# A Minibinder Against ParE, the Toxin of a Bacteroidales parDE Toxin-Antitoxin System

Target sequence (ParE toxin): MVLYSLQALDDFDDIFEGLLHWDKIELSVQFTQDYISELKKQCESIPSKLIHINTTYPDHKRFDEKVHRYRRNQNTIWYIIYDIDDNKNIYINKIISNHLTIEEQE

Starting binder sequence: MLSPYDIRQIEKFLRQFVSLLPLAGDKIEEAREALERSGGSEEVLSSAWFDVALALRAVVREQDRFVEFLEERAEEA

Backbone model:
């Protein structure tokens, strides 16, 4: 079973908003929804994984123990940060991309 | 008094909102069908209602942006 935290919902909401208001071109609601649906599909695929990889980046590790990497294209990787409970429920805690400006300080 | 920029902002909102409302409706219908089909399975319910929550947040957010835009124009009268 895959469960989403309030933080994960907020992250999806932020991604939806960012795509709708992308300043280079006007992205359609349909394109935005398709993008979000693929990310959610990646989250839903996590229970089928044979191996659950530990989070290695310090900035990500503070959110949870496990990571699923999804390469959207040559320039964009999404990191889905999650945990597994004793009943093998998957708890999605944070969605982070490499595409945004990661603050190097505090 | 509406500038050409203001008119473009109104048009942008209308294009996005006309698509957002049906999207939210579709997610609500999918959740309703999932509830009926699953007999109330927590997993199916959680996933379906996540989709509804996300779609409704988008509707509310874009409506709030537009209302704020309109209020700013009215205050400049």
């Amino acid at each position: 079973m895959v469960l989403y935290s309030l933080q994960a919902l907020d992250d999806f909401d932020d991604i939806f908003e960012g795509l709708l208001h992308w300043d280079k071109i006007e992205l359609s609601v349909q394109f935005t929804q398709d993008y979000i649906s693929e990310l959610k599909k990646q989250c839903e695929s996590i229970p089928s994984k044979l191996i659950h990889i530990n989070t290695t980046y310090p900035d990500h590790k503070r959110f949870d123990e496990k990571v699923h990497r999804y390469r959207r294209n040559q320039n964009t990787i999404w990191y889905i940060i999650y945990d597994i409970d004793d009943n093998k429920n998957i708890y999605i805690n944070k969605i982070i991309s490499n595409h945004l400006t990661i603050e190097e300080q505090e | 008094m509406l500038s050409p920029y203001d008119i473009r902002q109104i048009e942008k909102f209308l294009r996005q909102f006309v698509s957002l409302l049906p999207l939210a409706g579709d997610k609500i219908e999918e959740a309703r069908e999932a509830l009926e089909r699953s007999g109330g399975s927590e997993e199916v319910l959680s996933s379906a209602w996540f989709d509804v929550a996300l779609a409704l947040r988008a509707v509310v957010r874009e409506q709030d942006r537009f209302v704020e835009f309109l209020e700013e124009r009215a205050e400049e009268a």

Structures and binding outcomes alike were computed, by scoring interfaces that a model had generated; nothing here was measured.

## Step 1. Arg61→Tyr and Glu62→Leu

Relative to the parent sequence, here the starting design, Arg61→Tyr together with Glu62→Leu was predicted to bind much worse, so the parent was kept. Both residues lie in the binder's helix 2. Arg61 had formed salt bridges with the target's Asp13 and Glu17, while Glu62 had hydrogen-bonded to the target's His21 and rested against its Leu20. The altered binder gave no interface clear enough to read. A likely reason is lost charge: tyrosine cannot replace arginine's positive charge beside two acids.

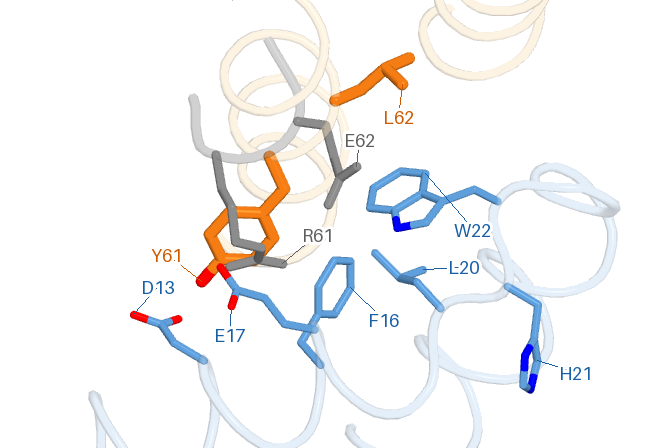
Close-up of Arg61→Tyr and Glu62→Leu, old side chains gray and new ones orange, with target residues including Asp13, Glu17, Leu20 and His21 in blue. Throughout, dashed lines are the polar contacts of just the one model drawn; the text follows the consensus of the predictions, so the two can differ.

## Step 2. Ser19→Glu and Leu54→Ile

With Ser19→Glu and Leu54→Ile in place, the binder was predicted to underperform the parent sequence, which therefore stood. Ser19, in helix 1, touched the target's Val29, and glutamate kept that contact. In helix 2, Leu54 had lain against the target's Leu9, Phe12 and Asp13; isoleucine kept the first two and lost Asp13. Elsewhere, the binder's Arg61 gained a salt bridge with the target's Asp14. One possible reason is that a charged glutamate gains little from greasy Val29, but the pair cannot be separated.

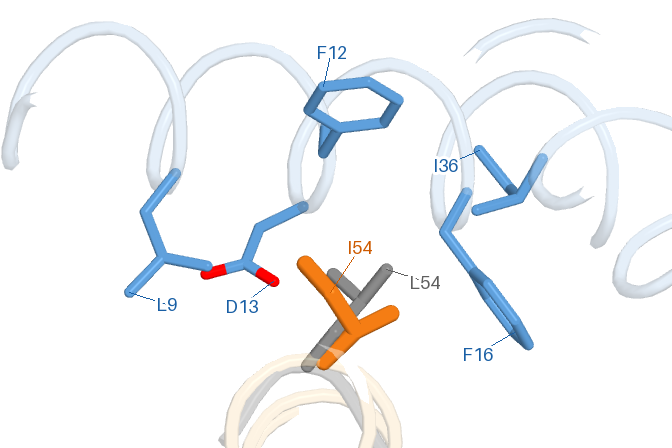
Close-up of Leu54→Ile, with the target's Leu9, Phe12, Asp13, Phe16 and Ile36.

## Step 3. Phe50→Ile and Leu54→Phe

Scoring Phe50→Ile with Leu54→Phe suggested poorer binding to the target, and the parent sequence was retained. Both residues are in helix 2. Phe50 had nestled among the target's Tyr4, Leu9, Phe12 and Lys40, and Leu54 against Leu9, Phe12 and Asp13. The new contacts could not be modelled with confidence. Isoleucine is greasy but lacks an aromatic ring, which may matter beside Tyr4 and Phe12; whether the bulkier Phe54 also did harm is unresolved.

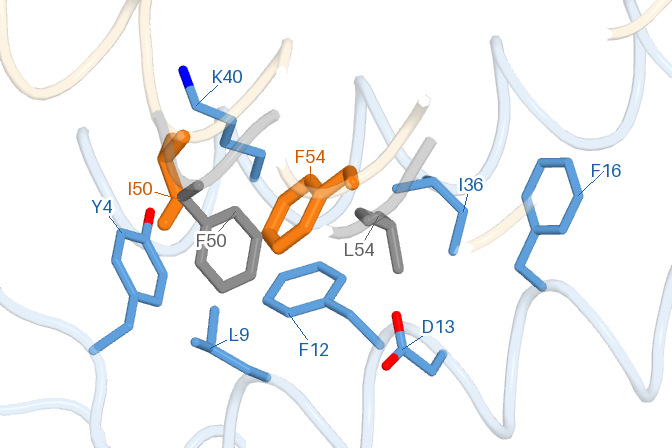
Close-up of Phe50→Ile and Leu54→Phe, with target residues including Tyr4, Leu9, Phe12 and Lys40.

## Step 4. Leu20→Ala and Arg57→Asn

Relative to the parent sequence, Leu20→Ala plus Arg57→Asn was predicted to bind much worse, and neither mutation was carried forward. Leu20, in helix 1, had covered the target's Phe16 and Val29. Arg57, in helix 2, had formed a salt bridge with the target's Asp10 and touched Leu9 and Asp13. No trustworthy arrangement emerged for the replacements. Alanine offers much less greasy surface to Phe16 and Val29, a plausible cause, although the test does not isolate it from the change at 57.

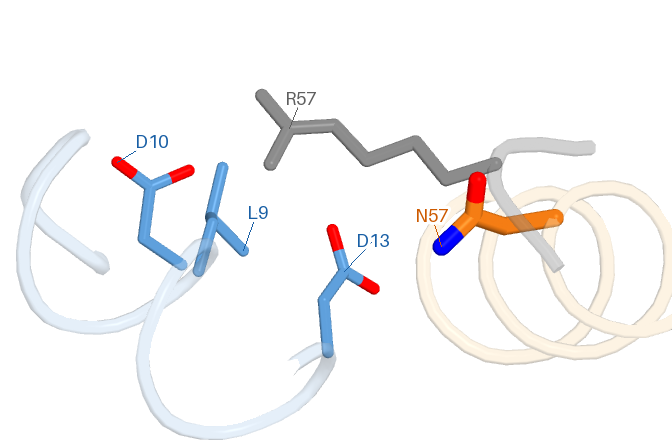
Close-up of Arg57→Asn, with the target's Leu9, Asp10 and Asp13.

## Step 5. Ser19→Asp and Arg61→Ser

With Ser19→Asp and Arg61→Ser in place, the binder was predicted to underperform the parent sequence, which remained unchanged. Asp19 still touched the target's Val29. Ser61 still touched the target's Glu17, but the salt bridges from Arg61 to Asp13 and Glu17 were gone. Two other binder residues, Arg15 and Arg65, also lost salt bridges, with the target's Glu26 and Glu17 respectively, and the binder's Glu62 now lay near Glu17, like charge facing like. Removing a positive charge from an acidic patch probably contributed.

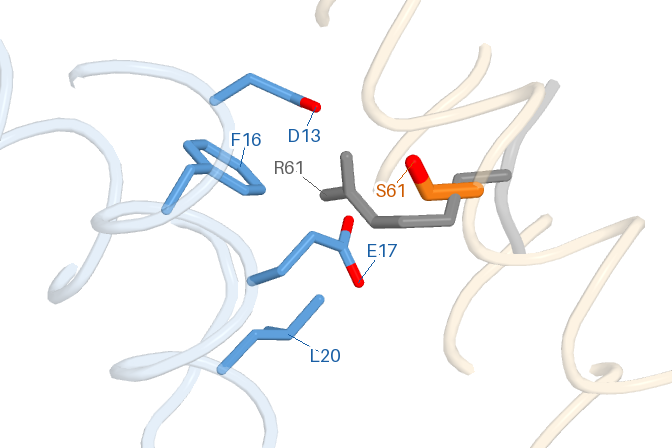
Close-up of Arg61→Ser, with the target's Asp13, Phe16, Glu17 and Leu20.

## Step 6. Ser19→Thr and Lys27→Leu

Scoring Ser19→Thr with Lys27→Leu suggested much poorer binding to the target, so the parent sequence was kept. Both positions are in helix 1. Ser19 had touched the target's Val29, and Lys27 had made only a glancing contact with its Gln33. The model settled on no dependable placement for either new side chain. Such modest original contacts do not explain so large a predicted loss.

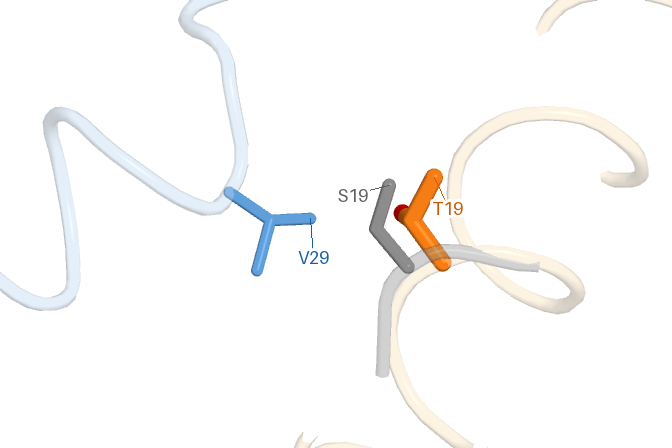
Close-up of Ser19→Thr, with the target's Val29.

## Step 7. Arg15→Tyr and Ser47→Tyr

Relative to the parent sequence, Arg15→Tyr combined with Ser47→Tyr was predicted to bind much worse, and both were dropped. In helix 1, Arg15 had paired with the target's Glu26. In helix 2, Ser47 had hydrogen-bonded to the target's Lys40 through both its backbone and its side chain. The resulting interface was too uncertain to interpret. Tyrosine cannot supply the charge that Arg15 offered Glu26, and it is far bulkier than serine at 47; either could be responsible.

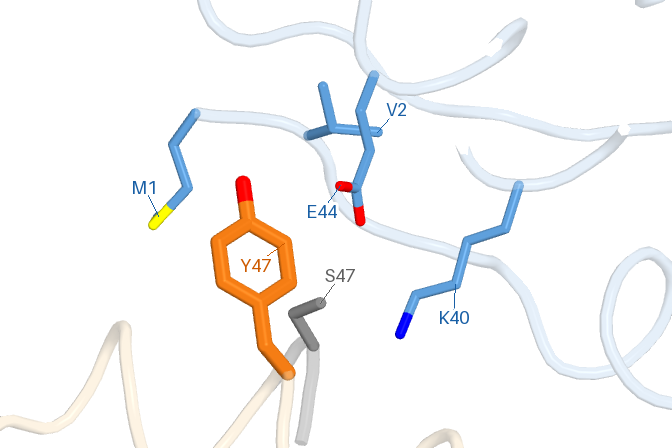
Close-up of Ser47→Tyr, with the target's Met1, Val2, Lys40 and Glu44.

## Step 8. Gln16→Asp and Arg57→Asn

With Gln16→Asp and Arg57→Asn in place, the binder was predicted to outperform the parent sequence and became the new parent. In helix 1, Gln16 had hydrogen-bonded to the backbone of the target's Leu20; Asp16 instead rested against Leu20 and Val29. In helix 2, Asn57 gave up the salt bridge with the target's Asp10 but hydrogen-bonded to Asp13. The binder's Arg61 gained a salt bridge with Asp14 and lost its packing against Glu17, while Ser47 lost its backbone hydrogen bond to Lys40 and Leu54 its contact with Leu9. Asparagine, though uncharged, can still bond to an acid, but this mixed ledger does not fully explain the predicted gain.

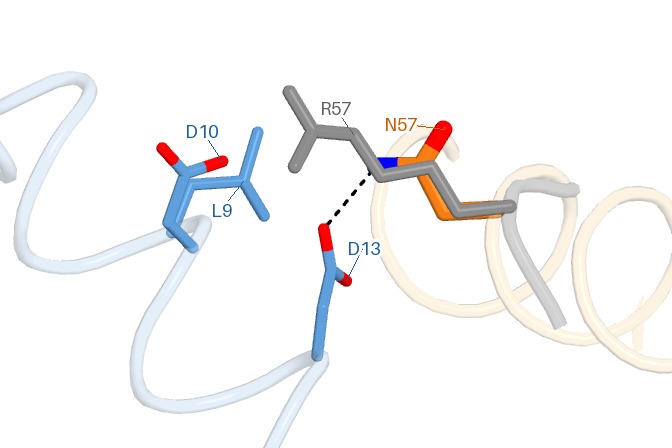
Close-up of Arg57→Asn, with the target's Leu9, Asp10 and Asp13.

## Step 9. Gln9→Lys and Lys12→Arg

Scoring Gln9→Lys with Lys12→Arg suggested poorer binding to the target, and the parent sequence from step 8 stood. Both are in helix 1. Position 9 had no steady contact before or after. Lys12 had touched the target's Glu26; Arg12 kept that contact, added a salt bridge with Glu26 and hydrogen-bonded to the backbone of Leu20 and Leu27. The contacts improved on paper while the prediction fell, so they do not explain the result.

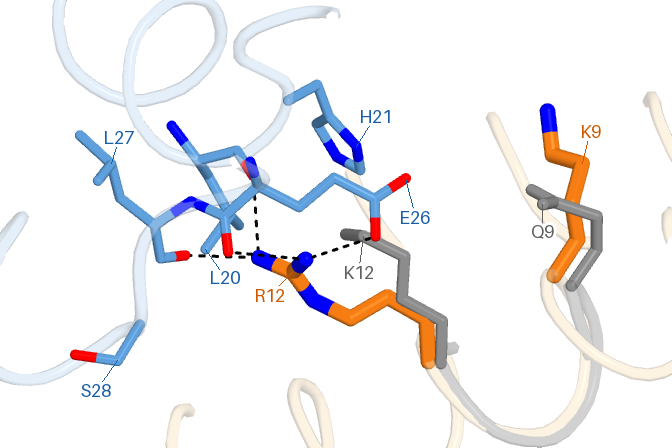
Close-up of Gln9→Lys and Lys12→Arg, with target residues including Leu20, Glu26 and Leu27.

## Step 10. Arg61→Ile and Glu62→Lys

Relative to the parent sequence, Arg61→Ile plus Glu62→Lys was predicted to bind much worse, and the parent was unchanged. Arg61 now held salt bridges with the target's Asp14 and Glu17 and a hydrogen bond to the backbone of Asp13. Glu62 hydrogen-bonded to the target's His21 and lay against Leu20. The modelled complex became too vague to show what replaced these contacts. A greasy, uncharged isoleucine is a poor partner for acids, which probably weighed here; Lys62 restores a positive charge, but at a different position.

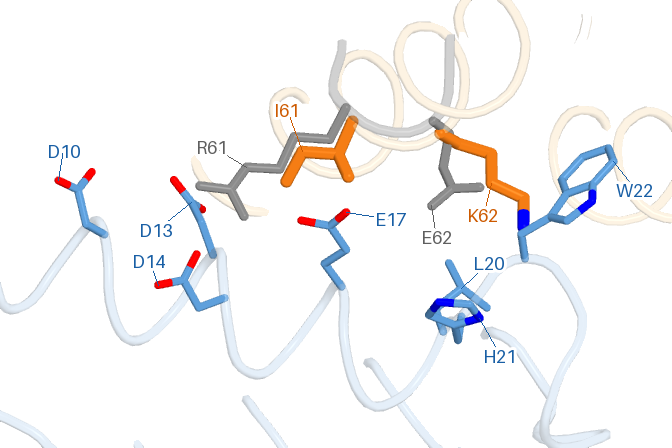
Close-up of Arg61→Ile and Glu62→Lys, with target residues including Asp13, Asp14, Glu17 and His21.

## Step 11. Phe50→Tyr and Ala53→Gly

With Phe50→Tyr and Ala53→Gly in place, the binder was predicted to underperform the parent sequence by a wide margin, so neither was adopted. Phe50 still sat among the target's Tyr4, Leu9, Phe12 and Lys40, and Ala53, also in helix 2, touched Leu9. No reliable new contacts could be assigned. Tyrosine keeps the ring but adds a polar group in largely greasy surroundings, while glycine loosens helices; either may have hurt.

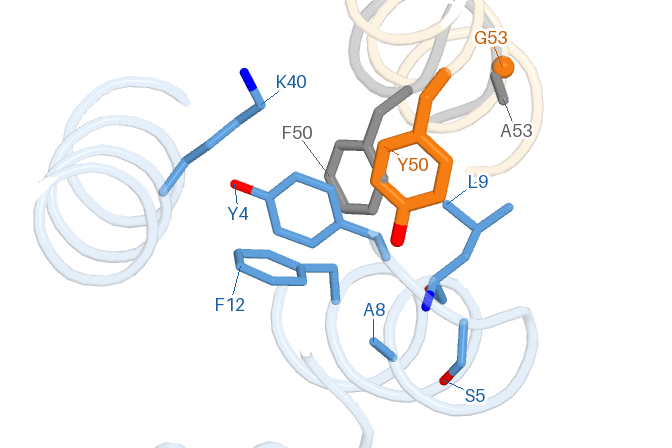
Close-up of Phe50→Tyr and Ala53→Gly, laid onto the earlier design's pose, with target residues including Tyr4, Leu9, Phe12 and Lys40.

## Step 12. Ser46→Asn and Glu68→Arg

Scoring Ser46→Asn with Glu68→Arg suggested better binding to the target, and both mutations entered the parent sequence. In helix 2, Ser46 had only grazed the target's Leu3, whereas the larger Asn46 rested against it. Position 68, further along the same helix, had no steady contact with either residue. The binder's Glu42 gained a contact with the target's Met1, and Arg61 exchanged its hydrogen bond to the backbone of Asp13 for a salt bridge with that residue. Asparagine's extra size may have helped, though Arg68 cannot be excluded.

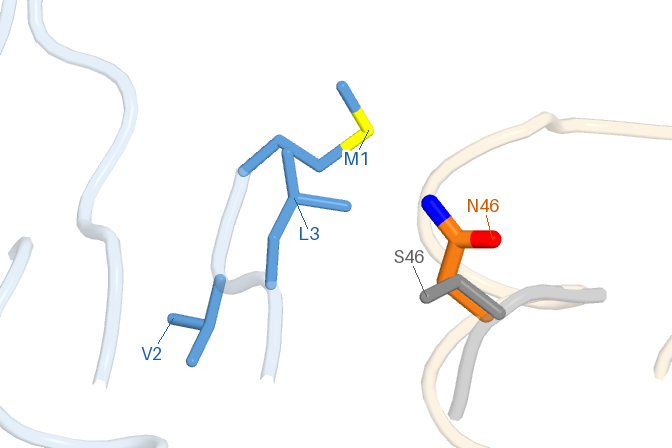
Close-up of Ser46→Asn, with the target's Met1, Val2 and Leu3.

## Step 13. Lys27→Asn and Leu54→Ile

Relative to the parent sequence, Lys27→Asn together with Leu54→Ile was predicted to bind much worse, and the parent from step 12 was kept. Lys27 had barely met the target's Gln33, while Leu54 lay against Phe12 and Asp13. The altered interface could not be resolved confidently. The earlier contacts give no clear reason for a predicted loss this large, nor do they show which mutation caused it.

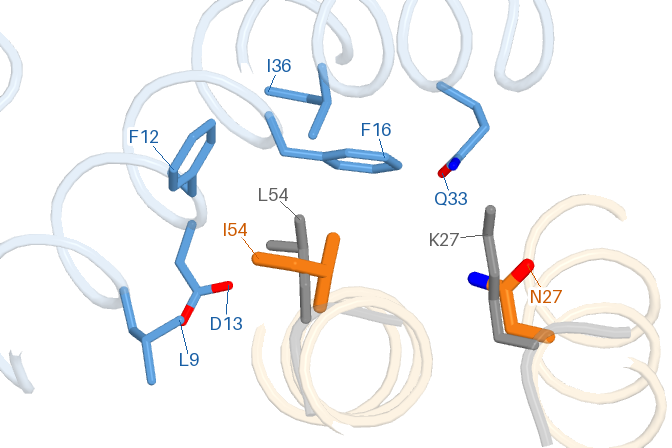
Close-up of Lys27→Asn and Leu54→Ile, with target residues including Phe12, Asp13, Gln33 and Ile36.

## Step 14. Leu23→Phe and Asp51→Ser

With Leu23→Phe and Asp51→Ser in place, the binder was predicted to underperform the parent sequence, which was retained. In helix 1, Phe23 kept leucine's contact with the target's Gln33. In helix 2, Asp51 had formed a salt bridge with the target's Lys40; Ser51 hardly reached it. The binder's Arg61 also traded its salt bridge with Asp13 for a hydrogen bond to that residue's backbone. Serine has no negative charge to offer Lys40, which is the likelier cause.

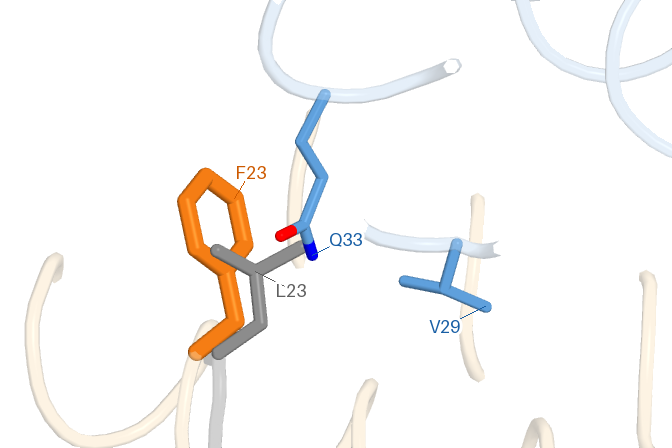
Close-up of Leu23→Phe, with the target's Val29 and Gln33.

## Step 15. Gly40→Ser and Leu54→Ile

Scoring Gly40→Ser with Leu54→Ile suggested better binding to the target, and this pair was carried forward. Position 40, in the loop between the helices, had no steady contact before or after. Ile54 kept the target's Phe12 and exchanged Asp13 for Ile36, a greasier neighbor. Ser47 gained a hydrogen bond to the target's Glu44, while Asn46 lost its contact with Leu3. The Ile36 contact may help, but Leu54→Ile had accompanied predicted losses in steps 2 and 13, so its value appears to depend on its companions.

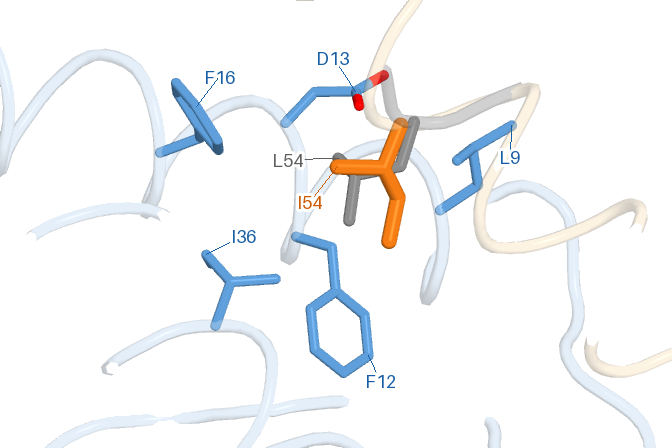
Close-up of Leu54→Ile, with the target's Leu9, Phe12, Asp13, Phe16 and Ile36.

## Step 16. Val18→Ala and Glu62→Thr

Relative to the parent sequence, Val18→Ala plus Glu62→Thr was predicted to bind less well, and the parent from step 15 stood. Val18, in helix 1, had no steady contact, and neither did Ala18. Glu62 had hydrogen-bonded to the target's His21 and rested against Leu20, despite lying near the like-charged Glu17. Thr62 only skimmed Leu20 and His21, and the binder's Arg15 lost its salt bridge with Glu26. The shorter threonine probably gave up more at His21 than it gained by easing the repulsion.

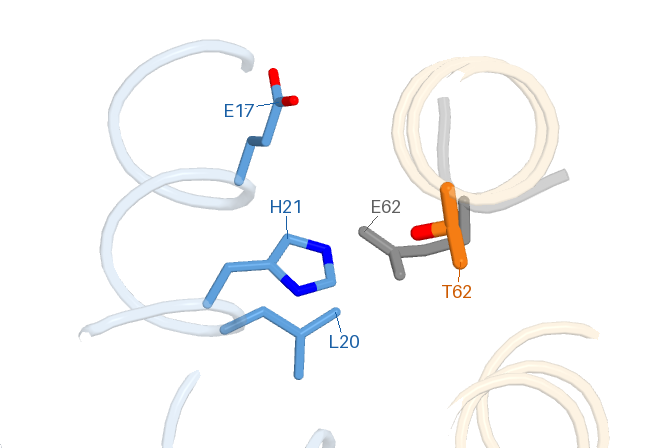
Close-up of Glu62→Thr, with the target's Glu17, Leu20 and His21.

## The resulting design

The best design overall was the parent sequence from step 15, predicted to bind far better than the start. It carries Gln16→Asp, Gly40→Ser, Ser46→Asn, Leu54→Ile, Arg57→Asn and Glu68→Arg.

Final binder sequence: MLSPYDIRQIEKFLRDFVSLLPLAGDKIEEAREALERSGSSEEVLNSAWFDVAIALNAVVREQDRFVRFLEERAEEA

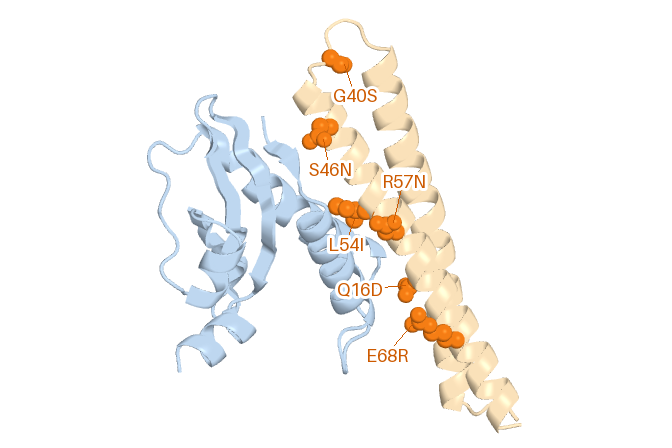
The whole final complex, target pale blue and binder pale orange, with the side chains that differ from the start as orange spheres.

## What this target wants from a binder

The predictions favor matching charges around a greasy core. Position 61 calls for arginine, facing the target's Asp10, Asp14 and Glu17: tyrosine, serine and isoleucine all accompanied predicted losses. Arg15 suits Glu26, and Asp51 suits Lys40, though each was replaced only once, alongside another mutation. Adding charge is no guarantee, as Lys12→Arg showed.

In the core, position 50 favors phenylalanine; isoleucine and tyrosine both came with predicted losses. Leucine looks preferable to alanine at 20, against Phe16 and Val29. Position 54 appears to need a greasy side chain, but the choice between leucine and isoleucine depends on context.

Position 62 favors glutamate, which reaches His21; leucine, lysine and threonine were all predicted to do worse in their pairs. No replacement was predicted to improve on serine at 19, where glutamate, aspartate and threonine were tried, or at 47, where only tyrosine was. Asparagine at 57 came with a predicted loss beside Leu20→Ala but a predicted gain beside Gln16→Asp, so it seems acceptable when the core is intact.

The things to avoid, on these predictions, are uncharged residues facing the acidic patch, a trimmed core, and bulk where serine already fits. Because every step paired two mutations, these remain predicted tendencies, best tested one mutation at a time.